Fitting a nanobody to a bacterial NIPSNAP domain

The chemical problem at this site is how to cover oily side chains while accommodating the charged and polar groups among them. The target, a bacterial NIPSNAP domain-containing protein, presents helices and strands that mix aromatic and aliphatic residues with lysine, arginine and glutamate. The binder is a nanobody of 126 residues. All structures and effects described here are computed, with each design judged at its predicted interface, and none is measured.

Target sequence: MILVRNIFQLEFGKAREAKELWKEGKMLIVSSNKQPYRVLFDLTGDSYTMVLEMTFDSLAHFETSAQENMASLEWKSWYQKFIPLCKSGRREIFTIQEESK

Starting nanobody: QVQLVESGGGLVQAGDSLRLSCAASGRISSKYVMAWFRQAPGKEREFVAAIPWSDDTTYYADSVRGRFTISKDNAKNTVNLRMNSLKSEDTAIYYCAAIRASGFFFFAGEGSADYWGQGTQVTVSS

Folding the sequences together gives this model.
Amino acid sequence: MILVRNIFQLEFGKAREAKELWKEGKMLIVSSNKQPYRVLFDLTGDSYTMVLEMTFDSLAHFETSAQENMASLEWKSWYQKFIPLCKSGRREIFTIQEESK
Amino acid sequence: QVQLVESGGGLVQAGDSLRLSCAASGRISSKYVMAWFRQAPGKEREFVAAIPWSDDTTYYADSVRGRFTISKDNAKNTVNLRMNSLKSEDTAIYYCAAIRASGFFFFAGEGSADYWGQGTQVTVSS
């Protein structure tokens, strides 16, 4: 099991627009892959930080899911709207050692 | 290893057009997104446009959409930026970059690129 964390630094003043656009994007990204996910915004630290966390069975599962998603016309149309809201971004990937449930 | 070399910068007047070219030495993997960034004096480097190496989908910053066109030639290992209706605000050093597109997102930030060119100056006078 791996956790994939995408960290977006949004352009100043773009948090509301990013939240609205994510409502559309989650239909494309999350529902097609059945992955547990979490969307976070900064409470402290750098303002205008949006975090998307997703869980995958393996790195191979993540890569296959990502390739299928990025090939879709619907995702491409959505990302053309999202990318101008972003100042920068990075990805962190962790092995999940333990989860409480 | 890939080296990127920009060309085509110069001094132009507001309203003019200019075409930038980026030549890559070495093979560009289909996993890369080719992009242009720019840096104006006293400002952070900002995203301008991107085109994945594997397809023809284009992405633009809001400030340039409708005026700039990114294109590529996979056979010639080149990426181009046609800049129309230039404004003084477009004055910057323009950088070609190769961004690894692994995962659900490629990132339009300075820290996302594996390779950078040295830049070409574009100056737009009023």

Numbering runs sequentially along each chain rather than by an antibody scheme. At the start, the binder's CDR3 loop lays four phenylalanines, Phe104 to Phe107, against the target, while its CDR2 meets the helix carrying target Lys76, Tyr79 and Gln80. Each round mutates the template, meaning the best design so far, and is compared with it.

Round one, Gly103Leu + Ala108Ser, is predicted to weaken binding. Both positions lie in CDR3, where Gly103 grazes target Phe62, Ala66, Met70 and Arg91, and Ala108 rests on target Ile83. One mutation adds bulk and the other polarity, but the variant cannot be placed reliably and their effects are inseparable here. The template stays.

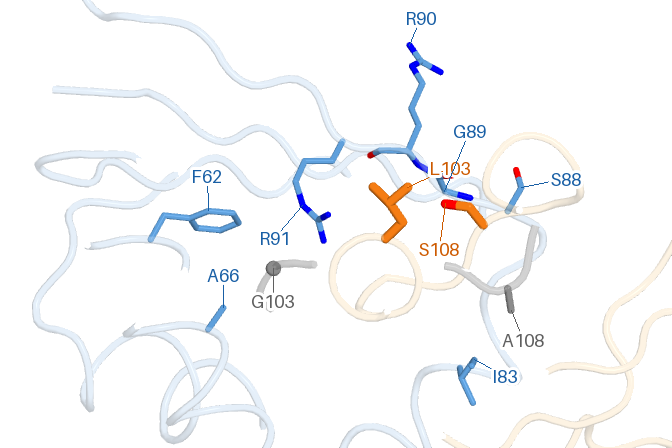
Gly103Leu + Ala108Ser overlaid on the template's pose near target Phe62, Ile83 and Arg91, with old side chains gray, new ones orange and target residues blue. These views use one predicted model apiece and draw its polar contacts as dashes; some don't hold up in repeat predictions, and the text doesn't count them.

In round two, Tyr59Asp gives a predicted loss. This CDR2 tyrosine lies against target Tyr79, Gln80 and Ile83, and without it no dependable binding geometry emerges. A short, charged aspartate is probably a poor cover for that largely nonpolar surface, and it is not kept.

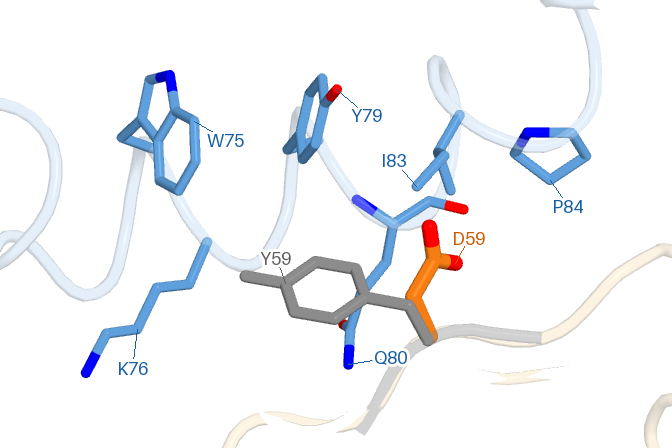
Tyr59Asp overlaid on the template's pose beside target Tyr79, Gln80 and Ile83.

Round three tries Gly103Val + Phe104Tyr, which is predicted to impair binding. The binder's Phe104 sits among target Ile29, Met54, Phe56 and Phe62, where an added hydroxyl might lack a partner. Branched valine could also restrict the loop. The variant's placement is uncertain, so neither idea is established, and both mutations are dropped.

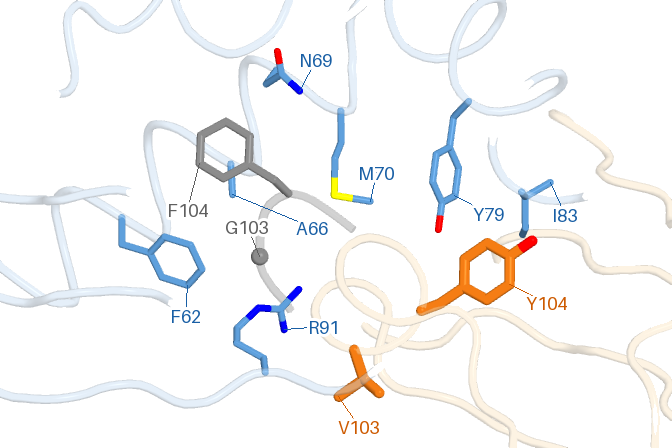
Gly103Val + Phe104Tyr overlaid on the template's pose near target Phe62, Ala66 and Met70.

Asp55Tyr + Phe106Asn, in round four, is a predicted loss and is set aside. In CDR2, Asp55 forms a salt bridge with target Lys76, while Phe106 covers target Tyr79 and Ile83. The pair removes both a charge and a nonpolar ring, and either change could explain why the model finds no convincing complex.

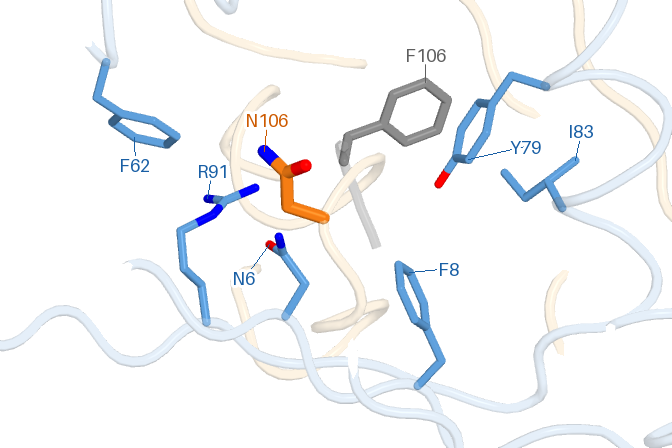
Phe106Asn overlaid on the template's pose near target Tyr79 and Ile83.

Round five's Tyr59Ser + Phe105Lys is predicted to weaken binding. The binder's Phe105 occupies a hydrophobic patch that includes target Phe8, Ile29, Leu52 and Trp78, where burying a lysine should be costly. Serine also gives up the ring at 59. No reliable arrangement results, and the starting design remains the template.

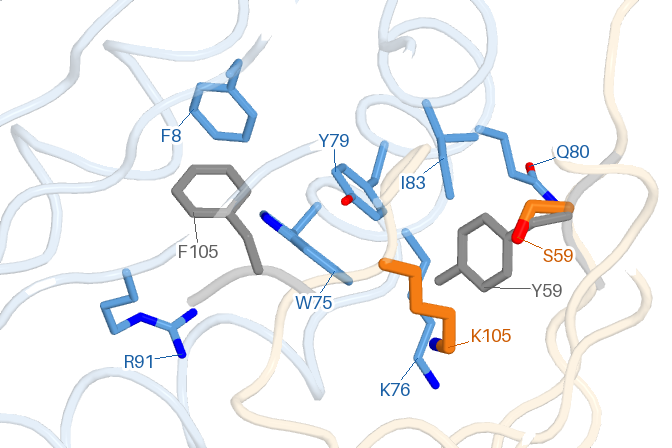
Tyr59Ser + Phe105Lys overlaid on the template's pose near target Phe8, Tyr79 and Ile83.

Round six makes Gly103Leu alone, and it is predicted to strengthen binding. Where glycine only brushed the surface, the backbone of Leu103 hydrogen bonds to target Arg91, replacing a bond from binder Ser102. The whole pose shifts: binder Phe104 leaves target Met54 and gains a backbone bond to target Tyr79, binder Arg65 reaches target Pro84, and the salt bridge from binder Glu44 to target Lys87 disappears.

Leucine therefore seems to act by reseating the loop. In hindsight, round one's loss points to Ala108Ser, alone or in combination. Gly103Leu enters the template.

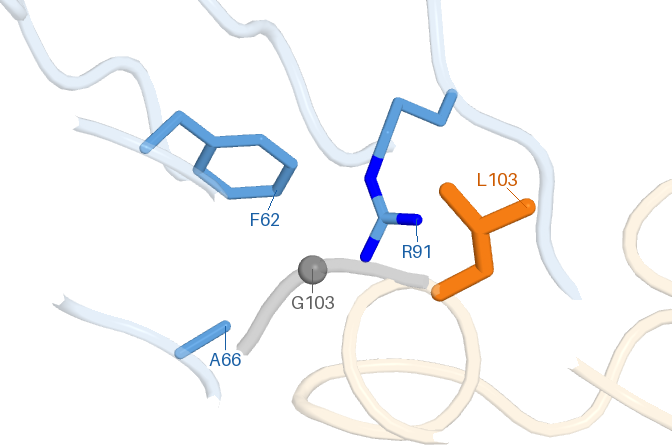
Gly103Leu with target Phe62, Ala66 and Arg91.

In round seven, Thr57Ser + Ser102Gly is predicted to impair binding. Thr57 of CDR2 touches target Lys76 and Gln80, and Ser102 of CDR3 now touches target Glu63. Trimming both may cost contact and loosen the loop, though the model cannot settle on a pose. Neither is retained.

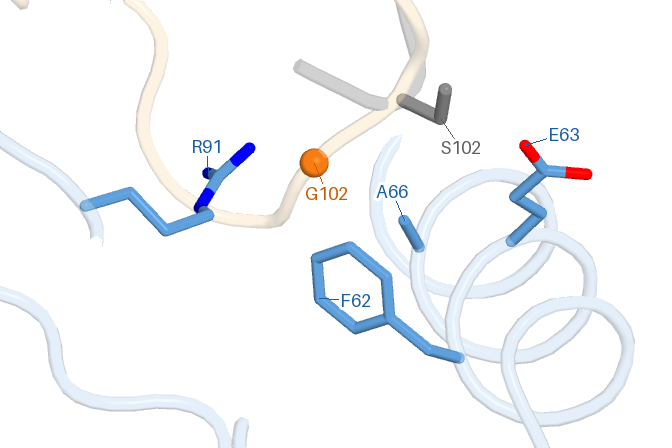
Ser102Gly near target Phe62, Glu63 and Arg91.

Round eight, Ala101Pro + Phe105Leu, brings a predicted gain. In CDR3, Ala101 hardly reaches target Met70, whereas proline lies against target Ala66, Gln67 and Met70. Since the pose shift, Phe105 has faced target Phe62, Ala66, Asn69, Met70 and Trp75. The smaller leucine keeps Ala66 and Trp75, and its backbone bonds to target Arg91 as Leu103's bond lapses. Binder Lys31 also gains a hydrogen bond to target Gln67.

Proline may stiffen the loop while leucine eases its fit against the helices. The credit cannot be divided, and both are carried forward.

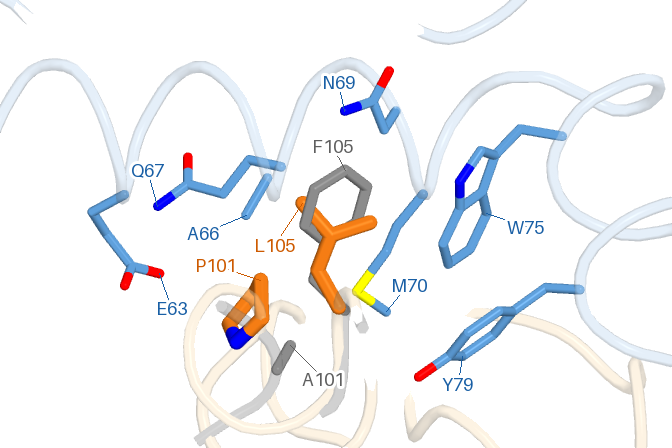
Ala101Pro + Phe105Leu beside target Ala66, Gln67, Met70 and Trp75.

For Thr57Asn + Phe104His in round nine, the predicted loss is large. Phe104 now covers target Met70, Tyr79 and Ile83, a greasy surface that probably suits the more polar histidine less well. Asparagine may also disturb Thr57's fit against target Lys76 and Gln80. No trustworthy complex is modelled, and the template stands.

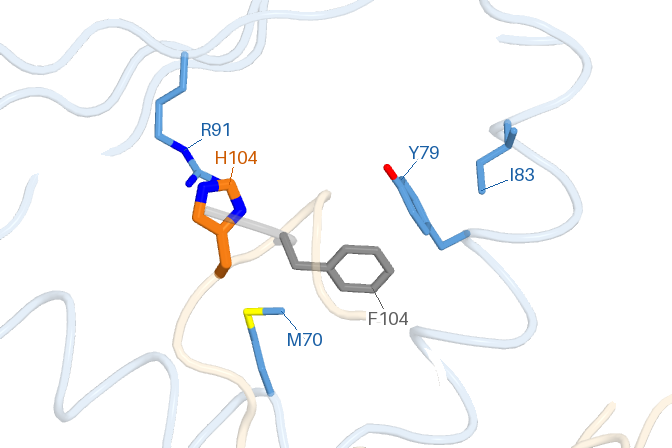
Phe104His near target Met70, Tyr79 and Ile83.

Round ten's Ala108Pro is predicted to strengthen binding greatly. Alanine had come to rest on target Arg90, while proline only skims target Tyr79 and Ile83. Nearby, binder Phe104 gains target Trp75 and binder Phe107 gains target Phe8. Against this, binder Lys31 loses its hydrogen bond and binder Asp62 approaches the like-charged target Glu11.

Proline's own contacts hardly explain so large an effect. More likely its constrained backbone holds the neighboring rings in useful positions. This variant becomes the template.

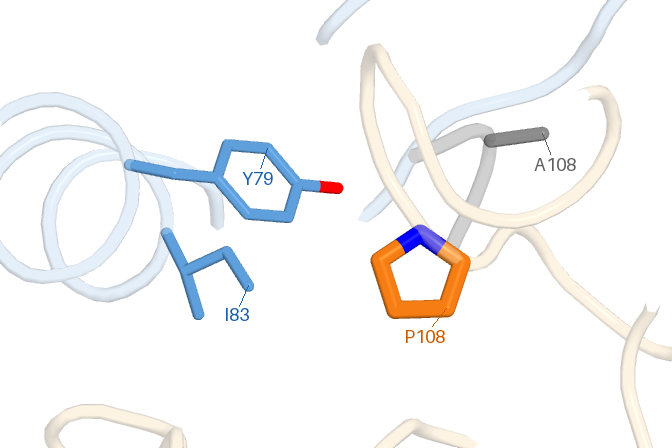
Ala108Pro near target Tyr79 and Ile83, with the previous binder overlaid on the new pose.

In round eleven, Trp53Val + Gly111Asn leaves predicted binding about the same. Neither position 53 in CDR2 nor 111 in CDR3 contacts the target consistently, before or after, which fits the lack of effect. The template is unchanged.

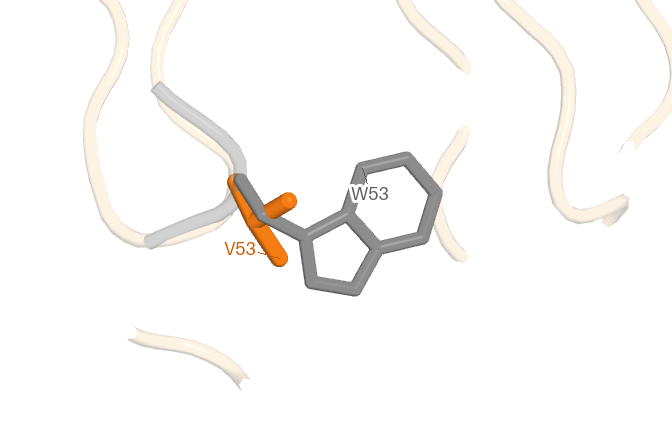
Trp53Val, with no target residue close enough to draw.

Ser112Asp, in round twelve, is predicted to weaken binding. This CDR3 serine has no lasting contact in the template, and aspartate adds a salt bridge to target Arg91. However, binder Ser102 loses its backbone bond to that same arginine, and binder Leu105 and Phe107 lose touch with target Asn69 and Gly89, respectively. The new charge pair apparently costs more than it supplies, so it is discarded.

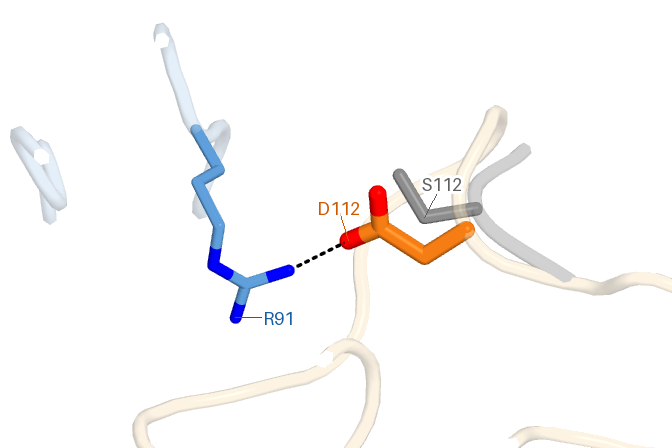
Ser112Asp with target Arg91.

Round thirteen, Asp55Met + Ser102Val, is predicted to impair binding severely. Methionine cannot keep the salt bridge to target Lys76, and valine lacks the hydroxyl with which Ser102 now hydrogen bonds to target Glu63. Either loss could leave the binder without a well-defined position, and the pair is dropped.

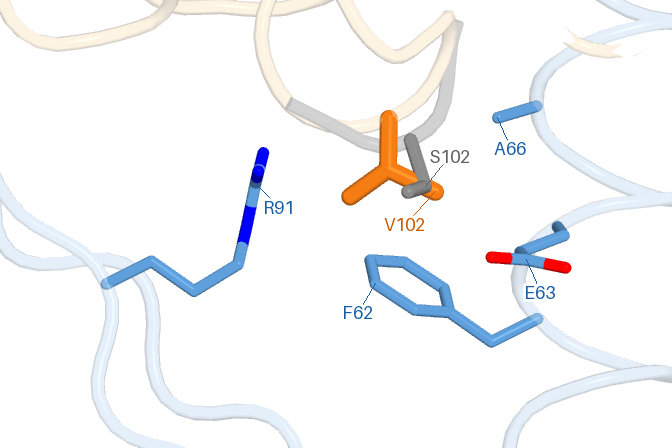
Ser102Val near target Phe62, Glu63 and Arg91.

With Glu110His in round fourteen, predicted binding changes little. The CDR3 glutamate is only marginally in contact with target Gly89 and Arg90, whereas histidine leans on target Arg90 and Arg91. Binder Phe107 trades target Gly89 for Lys87. Extra contact at this edge brings no evident benefit, and Glu110 stays.

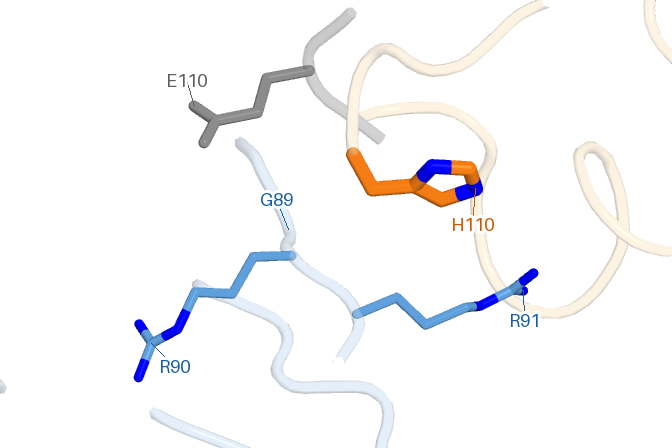
Glu110His beside target Gly89, Arg90 and Arg91.

Round fifteen combines Ser102Leu + Phe106Trp for a large predicted loss. Leu102 still touches target Phe62 and Glu63 but gives up the hydrogen bonds to Glu63. Phe106 by now fills the patch formed by target Asn6, Phe8, Ile29, Leu52, Met54 and Phe62, and tryptophan keeps most of it, exchanging Phe62 for Trp78. Lost polar bonds, crowding or both may be responsible. Neither mutation is kept.

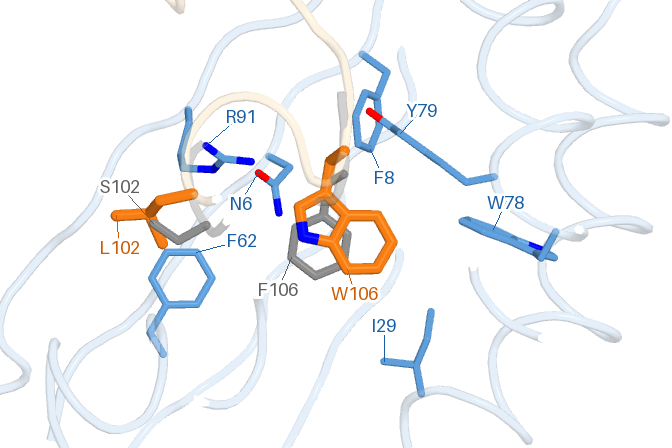
Ser102Leu + Phe106Trp among target Phe8, Ile29, Phe62 and Trp78.

Round sixteen tests Gly111Asn alone, with essentially no predicted change in binding. Like glycine, asparagine stays clear of the target. Binder Lys31 recovers its hydrogen bond to target Gln67, but to no apparent advantage, and the template is retained.

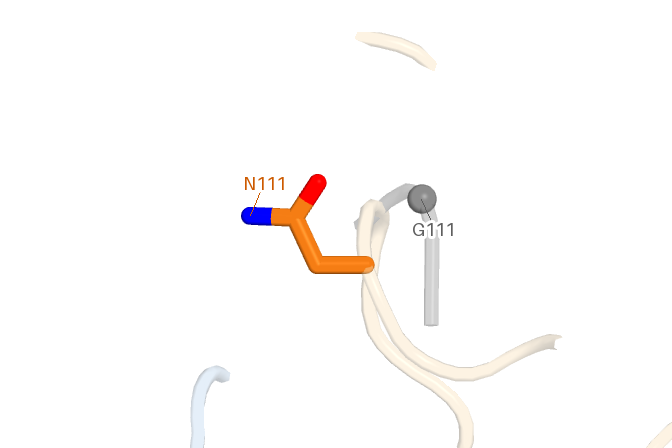
Gly111Asn, with no target residue within drawing range.

In round seventeen, Phe106His is predicted to weaken binding sharply. It substitutes a smaller, polar ring for the one lying on target Phe8, Ile29, Leu52 and Met54, and the binder is no longer placed with any certainty. Histidine probably sheds water at a cost this patch cannot repay, so Phe106 remains.

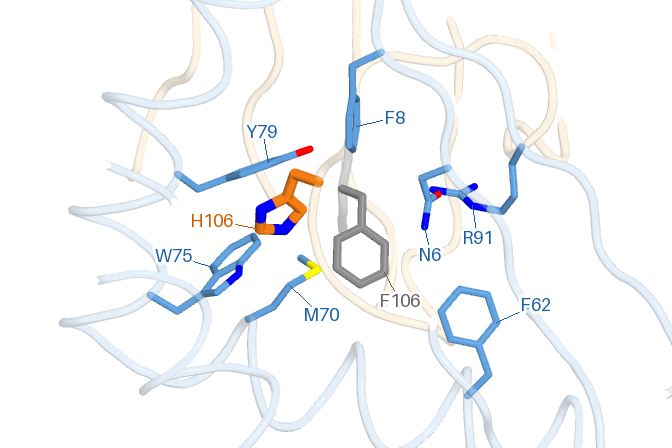
Phe106His overlaid on the template's pose near target Asn6, Phe8 and Phe62.

Round eighteen makes Phe106Trp alone, and the predicted loss is large. Tryptophan abandons phenylalanine's packing and keeps only a new backbone hydrogen bond to target Tyr79. Binder Phe104 also loses target Trp75. Whether the larger ring enters the patch, as in round fifteen, or stays out, the loop seems to accommodate it poorly. It is not adopted.

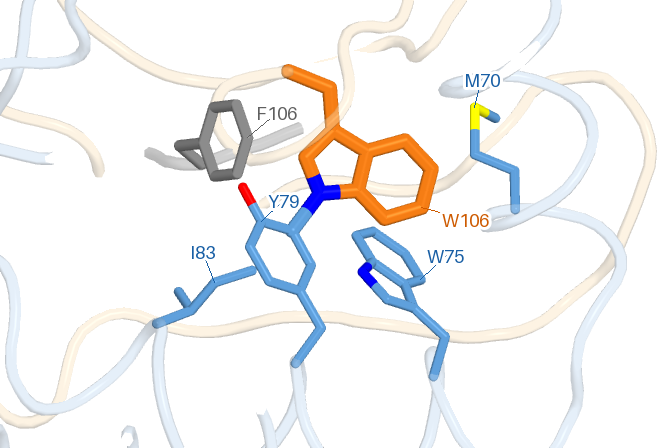
Phe106Trp near target Met70, Trp75 and Tyr79, with the previous binder overlaid on the new pose.

The best design is thus the one from round ten, carrying Ala101Pro + Gly103Leu + Phe105Leu + Ala108Pro. Its interface is modelled with confidence, and it is predicted to bind far more strongly than the starting nanobody.

Final nanobody: QVQLVESGGGLVQAGDSLRLSCAASGRISSKYVMAWFRQAPGKEREFVAAIPWSDDTTYYADSVRGRFTISKDNAKNTVNLRMNSLKSEDTAIYYCAAIRPSLFLFFPGEGSADYWGQGTQVTVSS

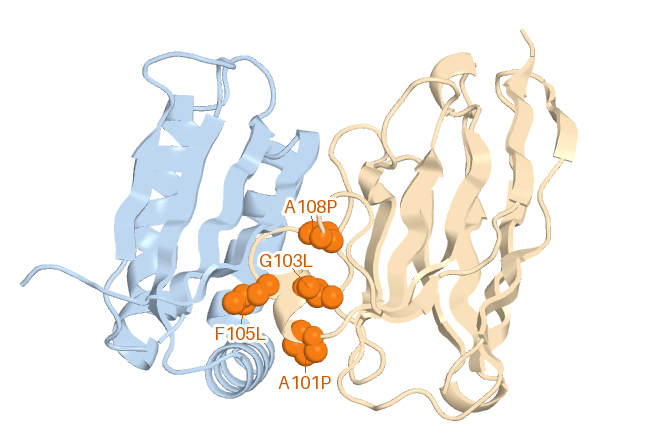
The final complex, with the target pale blue, the binder pale orange and side chains that differ from the start shown as orange spheres.

For this target, the predictions favor a hydrophobic, conformationally restrained CDR3. Binder position 106 wants phenylalanine on the patch around target Phe8, Ile29 and Leu52. Phe104 covers target Met70, Trp75, Tyr79 and Ile83, and Phe107 spans target Phe8 and Ile83. Leu103 and Pro108 appear to help by shaping the loop, while Pro101 and Leu105 are supported as a pair.

Around this core, the predictions favor keeping the binder's aromatic Tyr59 over target Tyr79 and Ile83. They also favor its small, polar Ser102 at target Glu63 and acidic Asp55 at target Lys76, although those two were changed only alongside other residues. They disfavor polar or oversized rings at 106, a charge at 59, and an added salt bridge from 112 that disturbs the loop's existing contacts.